Designing a minibinder against a DUF3786 domain-containing protein

The target is a DUF3786 domain-containing protein from a Bacillota bacterium.

Target sequence: MAMKEFSLDPKAGERLLAQSLGPIREELARMDPAQRARAAGGVWDGKNITLTCWDKDYTINYPELVAYCDGQEAGTFFQAILLHYLKNATGAPLTGRWVSLRELPDGLFYVQAFQSYTGGRLVRNTDEEGLKKACREVAALVGGSRGDLGDLFYSFPVLPRVLLGLVYWQGAEGFPPRISILFDAASSEYLPTDVLAIVGSFVTGQLLRAAR

Starting binder sequence: SDKADALGGEDIIGYAYASLQLQRYFYTRMVQSKSPEEFQEIVAEAYKILPNDQVDNVEEAARIELA

The two are predicted to dock like this:
């Protein structure tokens, strides 16, 4: 790890994420694009793989493996999650079972930082009405659904086989409220746990924006 | 923390990823340390870069692995 990569700042994180892309692109270029598209729940048209991610469709060209959205090259975050997803895709269907980050590979290692950047951030920066508004608006945007868990539950599709959930437990006397970001159990078939954690951070940011 | 709370968009994502990579980096160095003295030096270095609660969690995970 280079000296500048020892910094806890957004630019260092973006550079590290971008540095992961070269090896993934080389690996993907040696794979069958039609098979990768089928496993990922996308579409191969002879030149590009098309995948929905969040609220937009992305095209990933072959053999360069660069993701585009609305005619423009996607930012580092979307390049990273789309290419990691495409490389790791197994074809496993959504399970309908919810797991916490703790339950995923290496999850115990990451879970406290993850909670701080996701559920904790939401608790600190929203109230119950703002959270309900944000969940309704974001779910409408991405095709999410209300569910039955906790005092409030919404699911948010991020990728065809990566589904996130938000569970809210309202506080009581002596007990502060708690928000947790959960994953459909199939998610570990598609993304490594550290990438799933930054997907959770992305969804958190979208909810915070909508809550305002 | 207040710094992370002020970040938006891709900035929070970059911050989060840097945090996870630094935690992995320090965890790896801790479990590969060759003495209690080296272990503590790595912990002290981590406190200079990461929030205290993250260092505490990484250290605990490393001690469990070495046990």
């Amino acid at each position: 790890m280079a000296m500048k990569e020892f910094s806890l700042d957004p630019k260092a994180g973006e550079r590290l994420l971008a540095q992961s892309l070269g090896p993934i692109r080389e690996e993907l270029a040696r794979m069958d694009p039609a098979q990768r598209a089928r496993a990922a729940g996308g579409v191969w048209d002879g030149k590009n793989i098309t995948l929905t991610c969040w609220d937009k469709d992305y095209t990933i060209n072959y053999p360069e493996l660069v993701a585009y959205c609305d005619g423009q090259e996607a930012g580092t975050f979307f390049q990273a999650i789309l290419l990691h997803y495409l490389k790791n895709a197994t074809g496993a269907p959504l399970t309908g079972r919810w797991v916490s980050l703790r339950e995923l590979p290496d999850g115990l290692f990451y879970v406290q930082a993850f909670q701080s950047y996701t559920g904790g951030r939401l608790v600190r920066n929203t109230d119950e009405e703002g959270l309900k508004k944000a969940c309704r608006e974001v779910a409408a945007l991405v095709g999410g659904s209300r569910g039955d868990l906790g005092d409030l539950f919404y699911s948010f599709p991020v990728l065809p086989r990566v589904l996130l959930g938000l569970v809210y437990w309202q506080g009581a006397e002596g007990f502060p409220p708690r928000i947790s970001i959960l994953f459909d159990a199939a998610s570990s078939e598609y993304l490594p746990t550290d990438v799933l954690a930054i997907v959770g951070s992305f969804v958190t940011g979208q909810l915070l924006r909508a809550a305002r | 923390s207040d710094k992370a709370d002020a970040l938006g968009g891709e900035d929070i994502i970059g911050y989060a990823y840097a945090s996870l990579q630094l935690q992995r980096y320090f965890y790896t160095r801790m479990v590969q340390s060759k003495s209690p003295e080296e272990f503590q030096e790595i912990v002290a270095e981590a406190y200079k870069i990461l929030p205290n609660d993250q260092v505490d969690n990484v250290e605990e995970a490393a001690r469990i692995e070495l046990a």

All structures and effects on binding here are a model's predictions, not measurements.

The first design carries p.Ile12Ala + p.Tyr17Ser, and the predicted effect on binding is strongly negative. In the parent sequence, binder Ile12 rests against target Arg121, while Tyr17 covers target Gly13, Leu16, Leu17, Asp194 and Ile198. The variant has no reliable pose. Both replacements are smaller and probably leave nonpolar surface uncovered, though their shares of the loss cannot be separated.

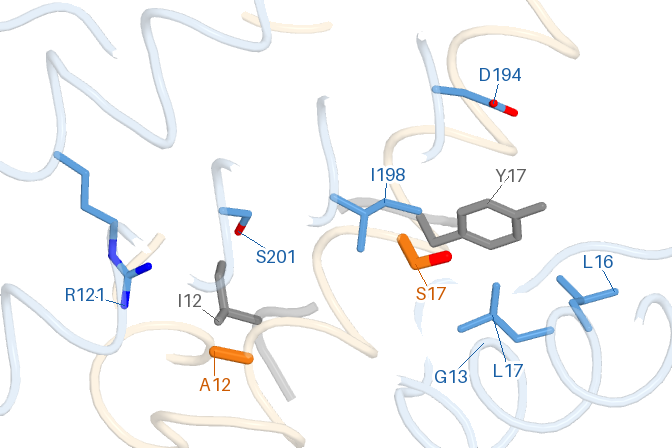
Mutations p.Ile12Ala + p.Tyr17Ser (old side chains gray, new orange) near target Leu16, Leu17, Arg121 and Ile198 (blue). Throughout, dashed lines are the polar contacts of just the one model drawn; only those that persist from model to model count as bonds in the text.

The computed verdict on p.Tyr17Pro + p.Gln23Lys is reduced binding. Again the binder cannot be placed with confidence. Proline removes the ring at binder position 17 and tends to disrupt helices, making it the likelier cause. However, Lys23 also adds a charge where glutamine only grazed target Phe109 and Ala113.

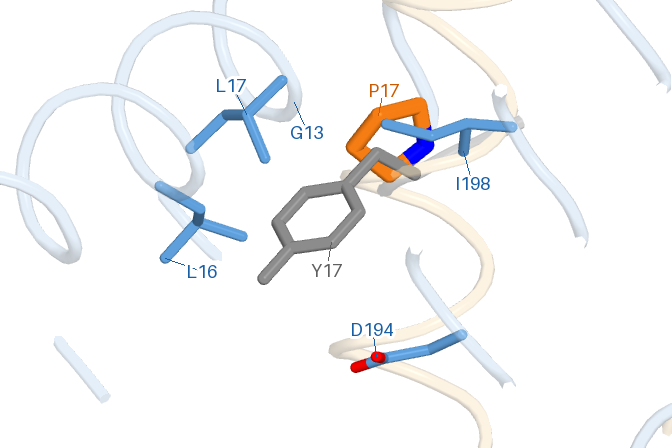
Mutation p.Tyr17Pro, overlaid on the parent's pose, near target Leu16, Leu17 and Ile198.

The p.Ile12Phe + p.Ala67Gln variant is predicted to be much better able to bind the target. Binder Phe12 keeps the contact with target Arg121 and also reaches Tyr117 and Ser201, while binder Asp2 gains a salt bridge to target Arg124. Some peripheral contacts disappear. Position 67 makes no lasting contact before or after, so the broader aromatic side chain is the more plausible contributor. This becomes the parent sequence.

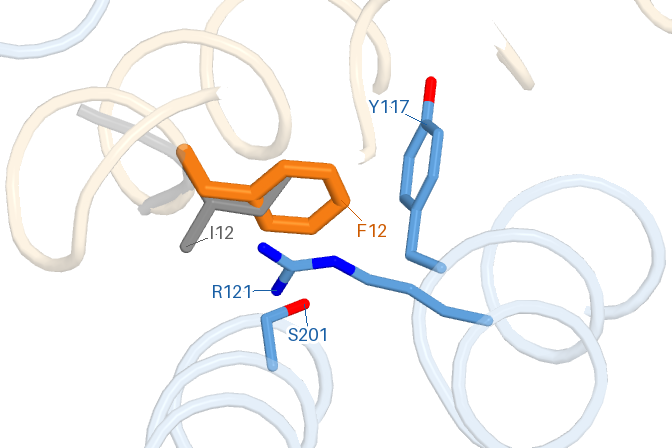
Mutation p.Ile12Phe beside target Tyr117, Arg121 and Ser201.

The modelled effect of p.Gly14Asn + p.Asp53Lys on binding is positive. Binder Gly14 hardly met the target, whereas Asn14 fits against target Pro10, Gly13 and Glu14. In the binder's third helix, Lys53 leans on target Gln112, which aspartate only brushed. Either mutation could help by filling a gap, and both are carried forward.

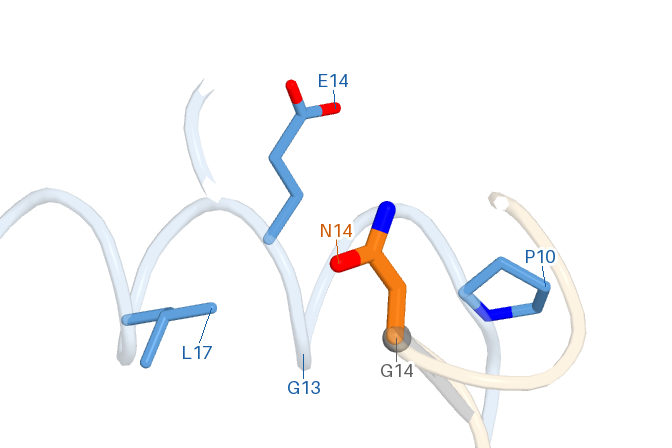
Mutation p.Gly14Asn beside target Pro10, Gly13 and Glu14.

For p.Tyr17Trp + p.Ile64Ala, the predicted verdict is essentially unchanged binding. Binder Trp17 retains tyrosine's contacts with target Leu16, Leu17 and Ile198 and adds Gly13, Asp194 and Val195. Meanwhile, binder positions 61 and 64 lose touch with target Leu108. The patch seems to accept either aromatic ring, although a gain and a loss could be cancelling. The parent sequence stays.

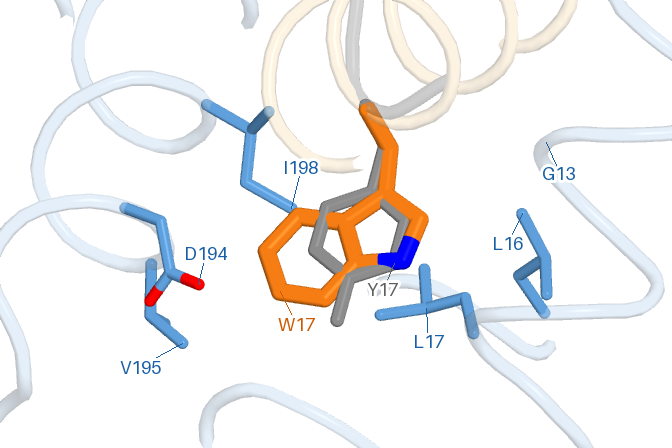
Mutation p.Tyr17Trp among target Leu16, Leu17, Val195 and Ile198.

The p.Leu20Lys + p.Arg24His variant is expected to be far less able to bind. In the parent sequence, binder Leu20 lies against target Tyr110 and Asp194, and Arg24 rests on target Phe109 while hydrogen bonding to Tyr110. No dependable pose remains. Lysine may be costly to bury despite the nearby aspartate, and histidine lacks arginine's reach.

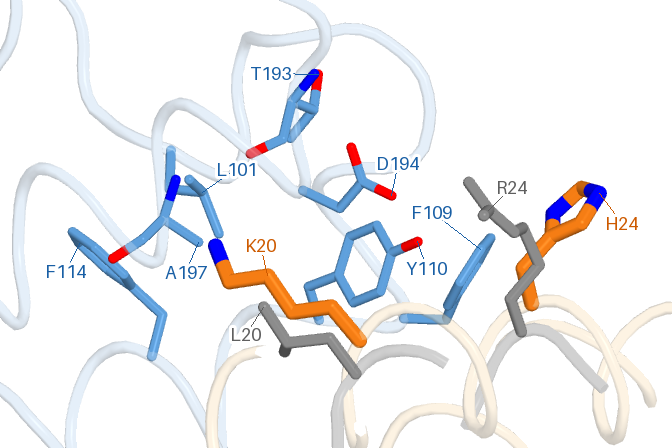
Mutations p.Leu20Lys + p.Arg24His, overlaid on the parent's pose, near target Phe109, Tyr110 and Asp194.

The computed effect of p.Phe12Lys + p.Tyr17Trp is strongly negative. The model finds no convincing placement. Because Trp17 was tolerated earlier, suspicion falls on binder Lys12, which replaces the ring against target Tyr117, Arg121 and Ser201 with a positive charge that Arg121 could repel.

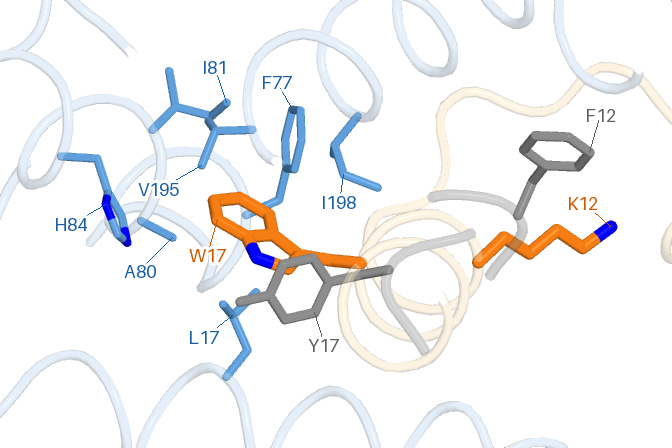
Mutations p.Phe12Lys + p.Tyr17Trp, with target Leu17, Phe77 and Ile198 among the residues drawn.

The predicted verdict on p.Ala16Leu is greatly reduced binding. Binder Ala16 sits against target Tyr117, and this single mutation is enough to leave the pose uncertain. Leucine suits helices well, so the likely problem is space: the first helix seems to approach the target too closely here for a larger side chain.

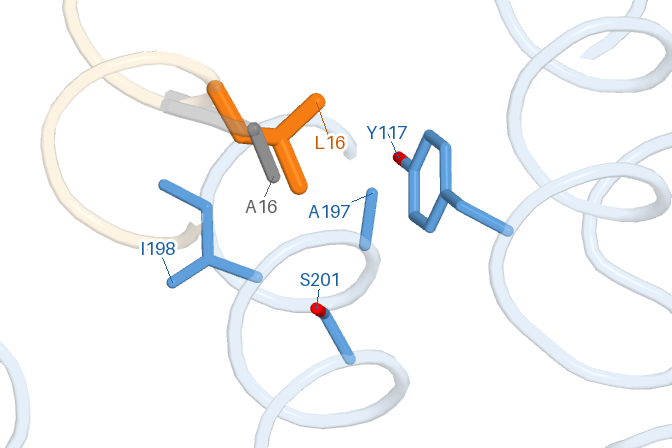
Mutation p.Ala16Leu near target Tyr117, Ala197, Ile198 and Ser201.

The p.Gln54His variant is predicted to bind about as well as the parent sequence. Like glutamine, binder His54 touches target Ala113 and hydrogen bonds to Tyr117. It adds a hydrogen bond to target Gln112, but binder Lys53 stops packing there and Ala61 leaves target Leu108. Either polar residue appears adequate, and Gln54 stays.

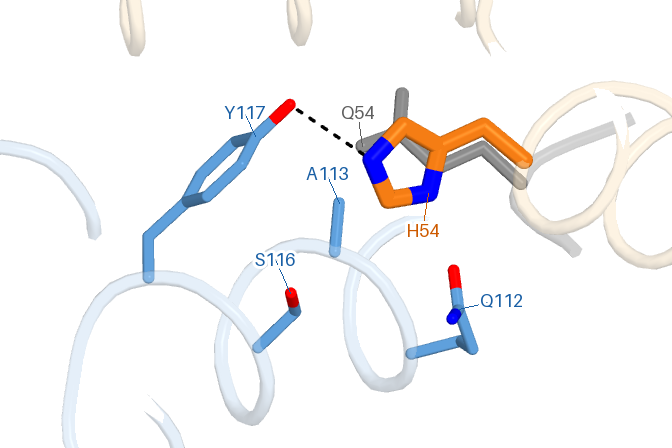
Mutation p.Gln54His beside target Gln112, Ala113, Ser116 and Tyr117.

The modelled effect of p.Tyr47Arg on binding is positive. Neither side chain at this position in the binder's second helix makes steady contact with the target. Elsewhere, binder Asp5 gains contacts with target Arg121 and Asn125, and Gln23 with target Ala113. The benefit is presumably indirect, and the contacts do not reveal its cause. Arg47 joins the parent sequence.

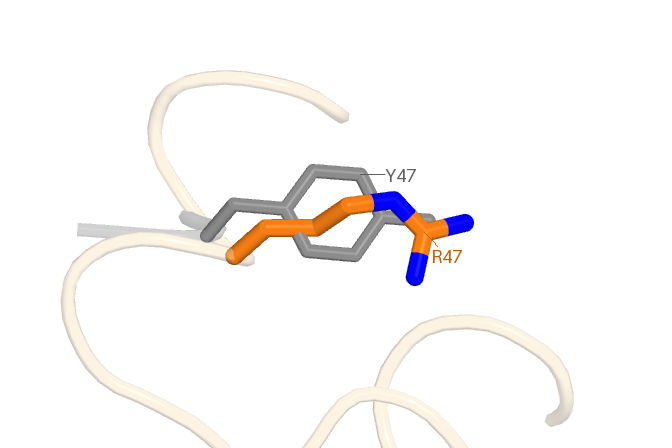
Mutation p.Tyr47Arg, with no target residue near enough to draw.

The computed verdict on p.Tyr25Leu is reduced binding. Binder Leu25 still touches target Phe6, as tyrosine did, but Gln23 loses target Tyr110 and Ala113. A ring may suit Phe6 better or help seat the helix, so keeping a contact need not mean keeping its value.

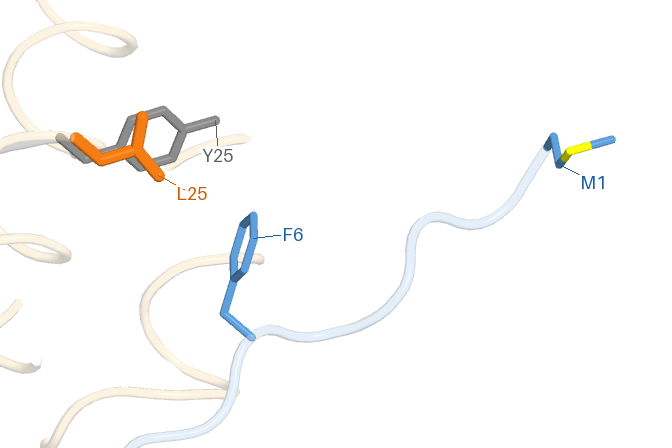
Mutation p.Tyr25Leu near target Met1 and Phe6.

The p.Tyr15Glu + p.Arg24Met variant is expected to bind far less well. Binder Tyr15 normally covers target Leu8, Pro10 and Tyr117, a largely nonpolar surface ill suited to glutamate. Methionine cannot reproduce Arg24's salt bridge to target Asp106 or its hydrogen bond to Tyr110. Either loss might explain why no trustworthy pose emerges.

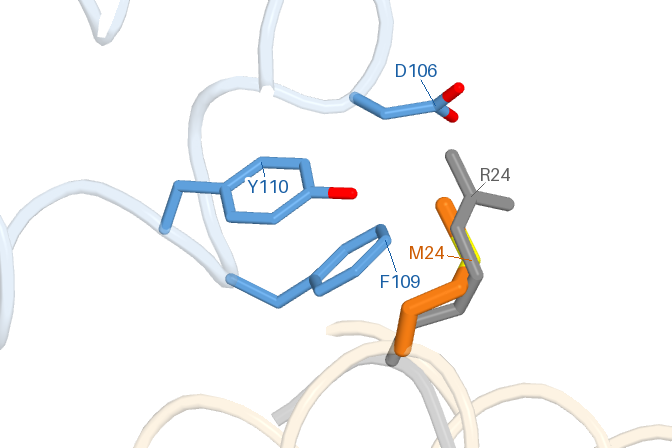
Mutation p.Arg24Met near target Asp106, Phe109 and Tyr110.

The predicted effect of p.Ile13Leu + p.Ala18Leu is strongly negative. Binder Leu13 keeps target Phe77 and Phe202 but trades Ile198 for Ser201. Leu18 extends alanine's contact with target Leu8 to Phe6, Ala12 and Gly13. Yet binder Tyr15 loses target Leu8, and binder Glu10 comes close to the like charge of target Glu14. The new shapes may shift the helix from its preferred fit.

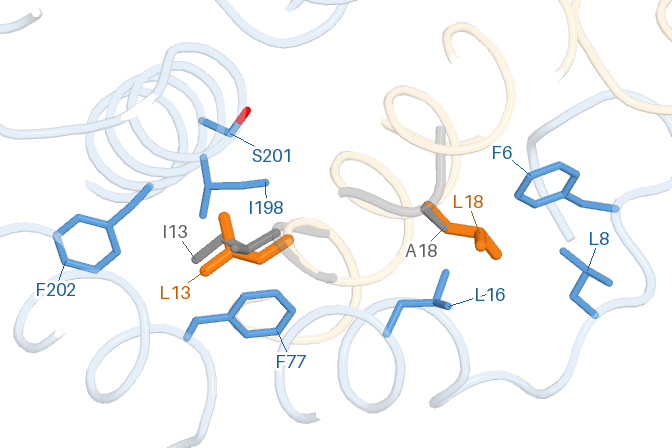
Mutations p.Ile13Leu + p.Ala18Leu among target Phe6, Leu8, Phe77 and Phe202.

For p.Leu7Gln + p.Tyr27Lys, the modelled verdict is greatly reduced binding. Binder Leu7, in a loop, covers target Pro10 and hydrogen bonds through its backbone to Arg121, while Tyr27 lies on target Phe109. The variant's placement is uncertain. Both mutations put flexible polar side chains against nonpolar rings, which probably weakens these outlying anchors.

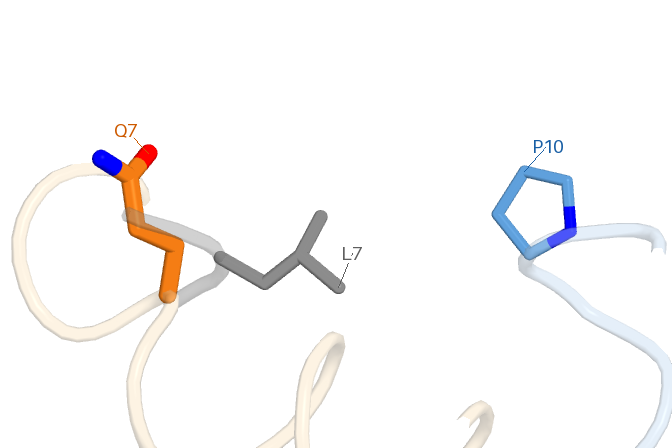
Mutation p.Leu7Gln beside target Pro10.

The p.Ile13Glu + p.Tyr25Phe variant is predicted to be much less able to bind. Binder Glu13 stays between target Phe77 and Phe202 and hydrogen bonds to the latter's backbone, but loses Ile198, as Leu13 did. Phe25 keeps target Phe6 and adds Met3. Burying a carboxylate among aromatic rings seems the larger cost, though the missing tyrosine hydroxyl could also matter.

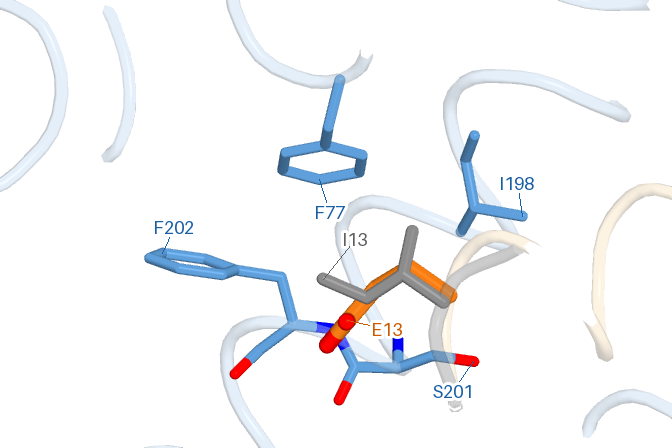
Mutation p.Ile13Glu among target Phe77, Ile198, Ser201 and Phe202.

The best design overall carries p.Ile12Phe + p.Gly14Asn + p.Tyr47Arg + p.Asp53Lys + p.Ala67Gln. It has a confidently modelled interface and is predicted to bind far better than the starting binder.

Final binder sequence: SDKADALGGEDFINYAYASLQLQRYFYTRMVQSKSPEEFQEIVAEARKILPNKQVDNVEEAARIELQ

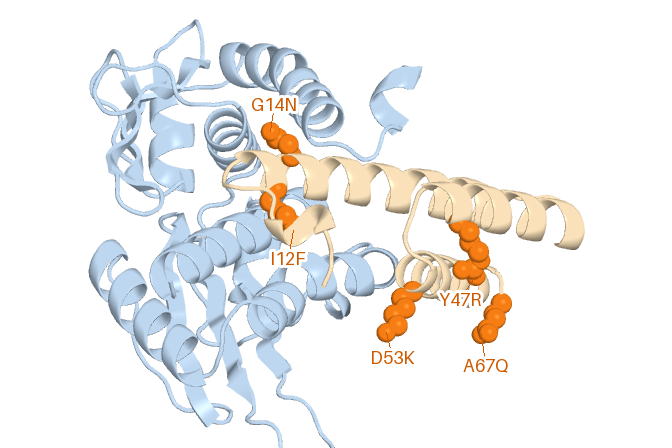
The final complex, with the target pale blue, the binder pale orange and the mutated side chains as orange spheres.

The predictions favor a binder whose first helix carries most of the interface, with close-fitting nonpolar side chains. They favor phenylalanine at binder position 12 against target Tyr117 and Arg121, isoleucine at 13 against target Phe77, Ile198 and Phe202, a small alanine at 16, and an aromatic ring at 17 over target Leu16 and Leu17. Binder Tyr25 is preferred to leucine beside target Phe6. Binder Leu7, Tyr15, Ala18, Leu20 and Tyr27 look worth keeping, although each was changed only in a pair.

Polar residues fit around this core: binder Arg24 reaches target Asp106 and Tyr110, and glutamine or histidine at 54 hydrogen bonds to target Tyr117. Binder Asn14 and Lys53 are favored together, and Arg47 appears to help from outside the interface. The predictions argue against crowding position 16, removing the ring at 17, and putting charges at binder positions 12, 13, 15 or 20.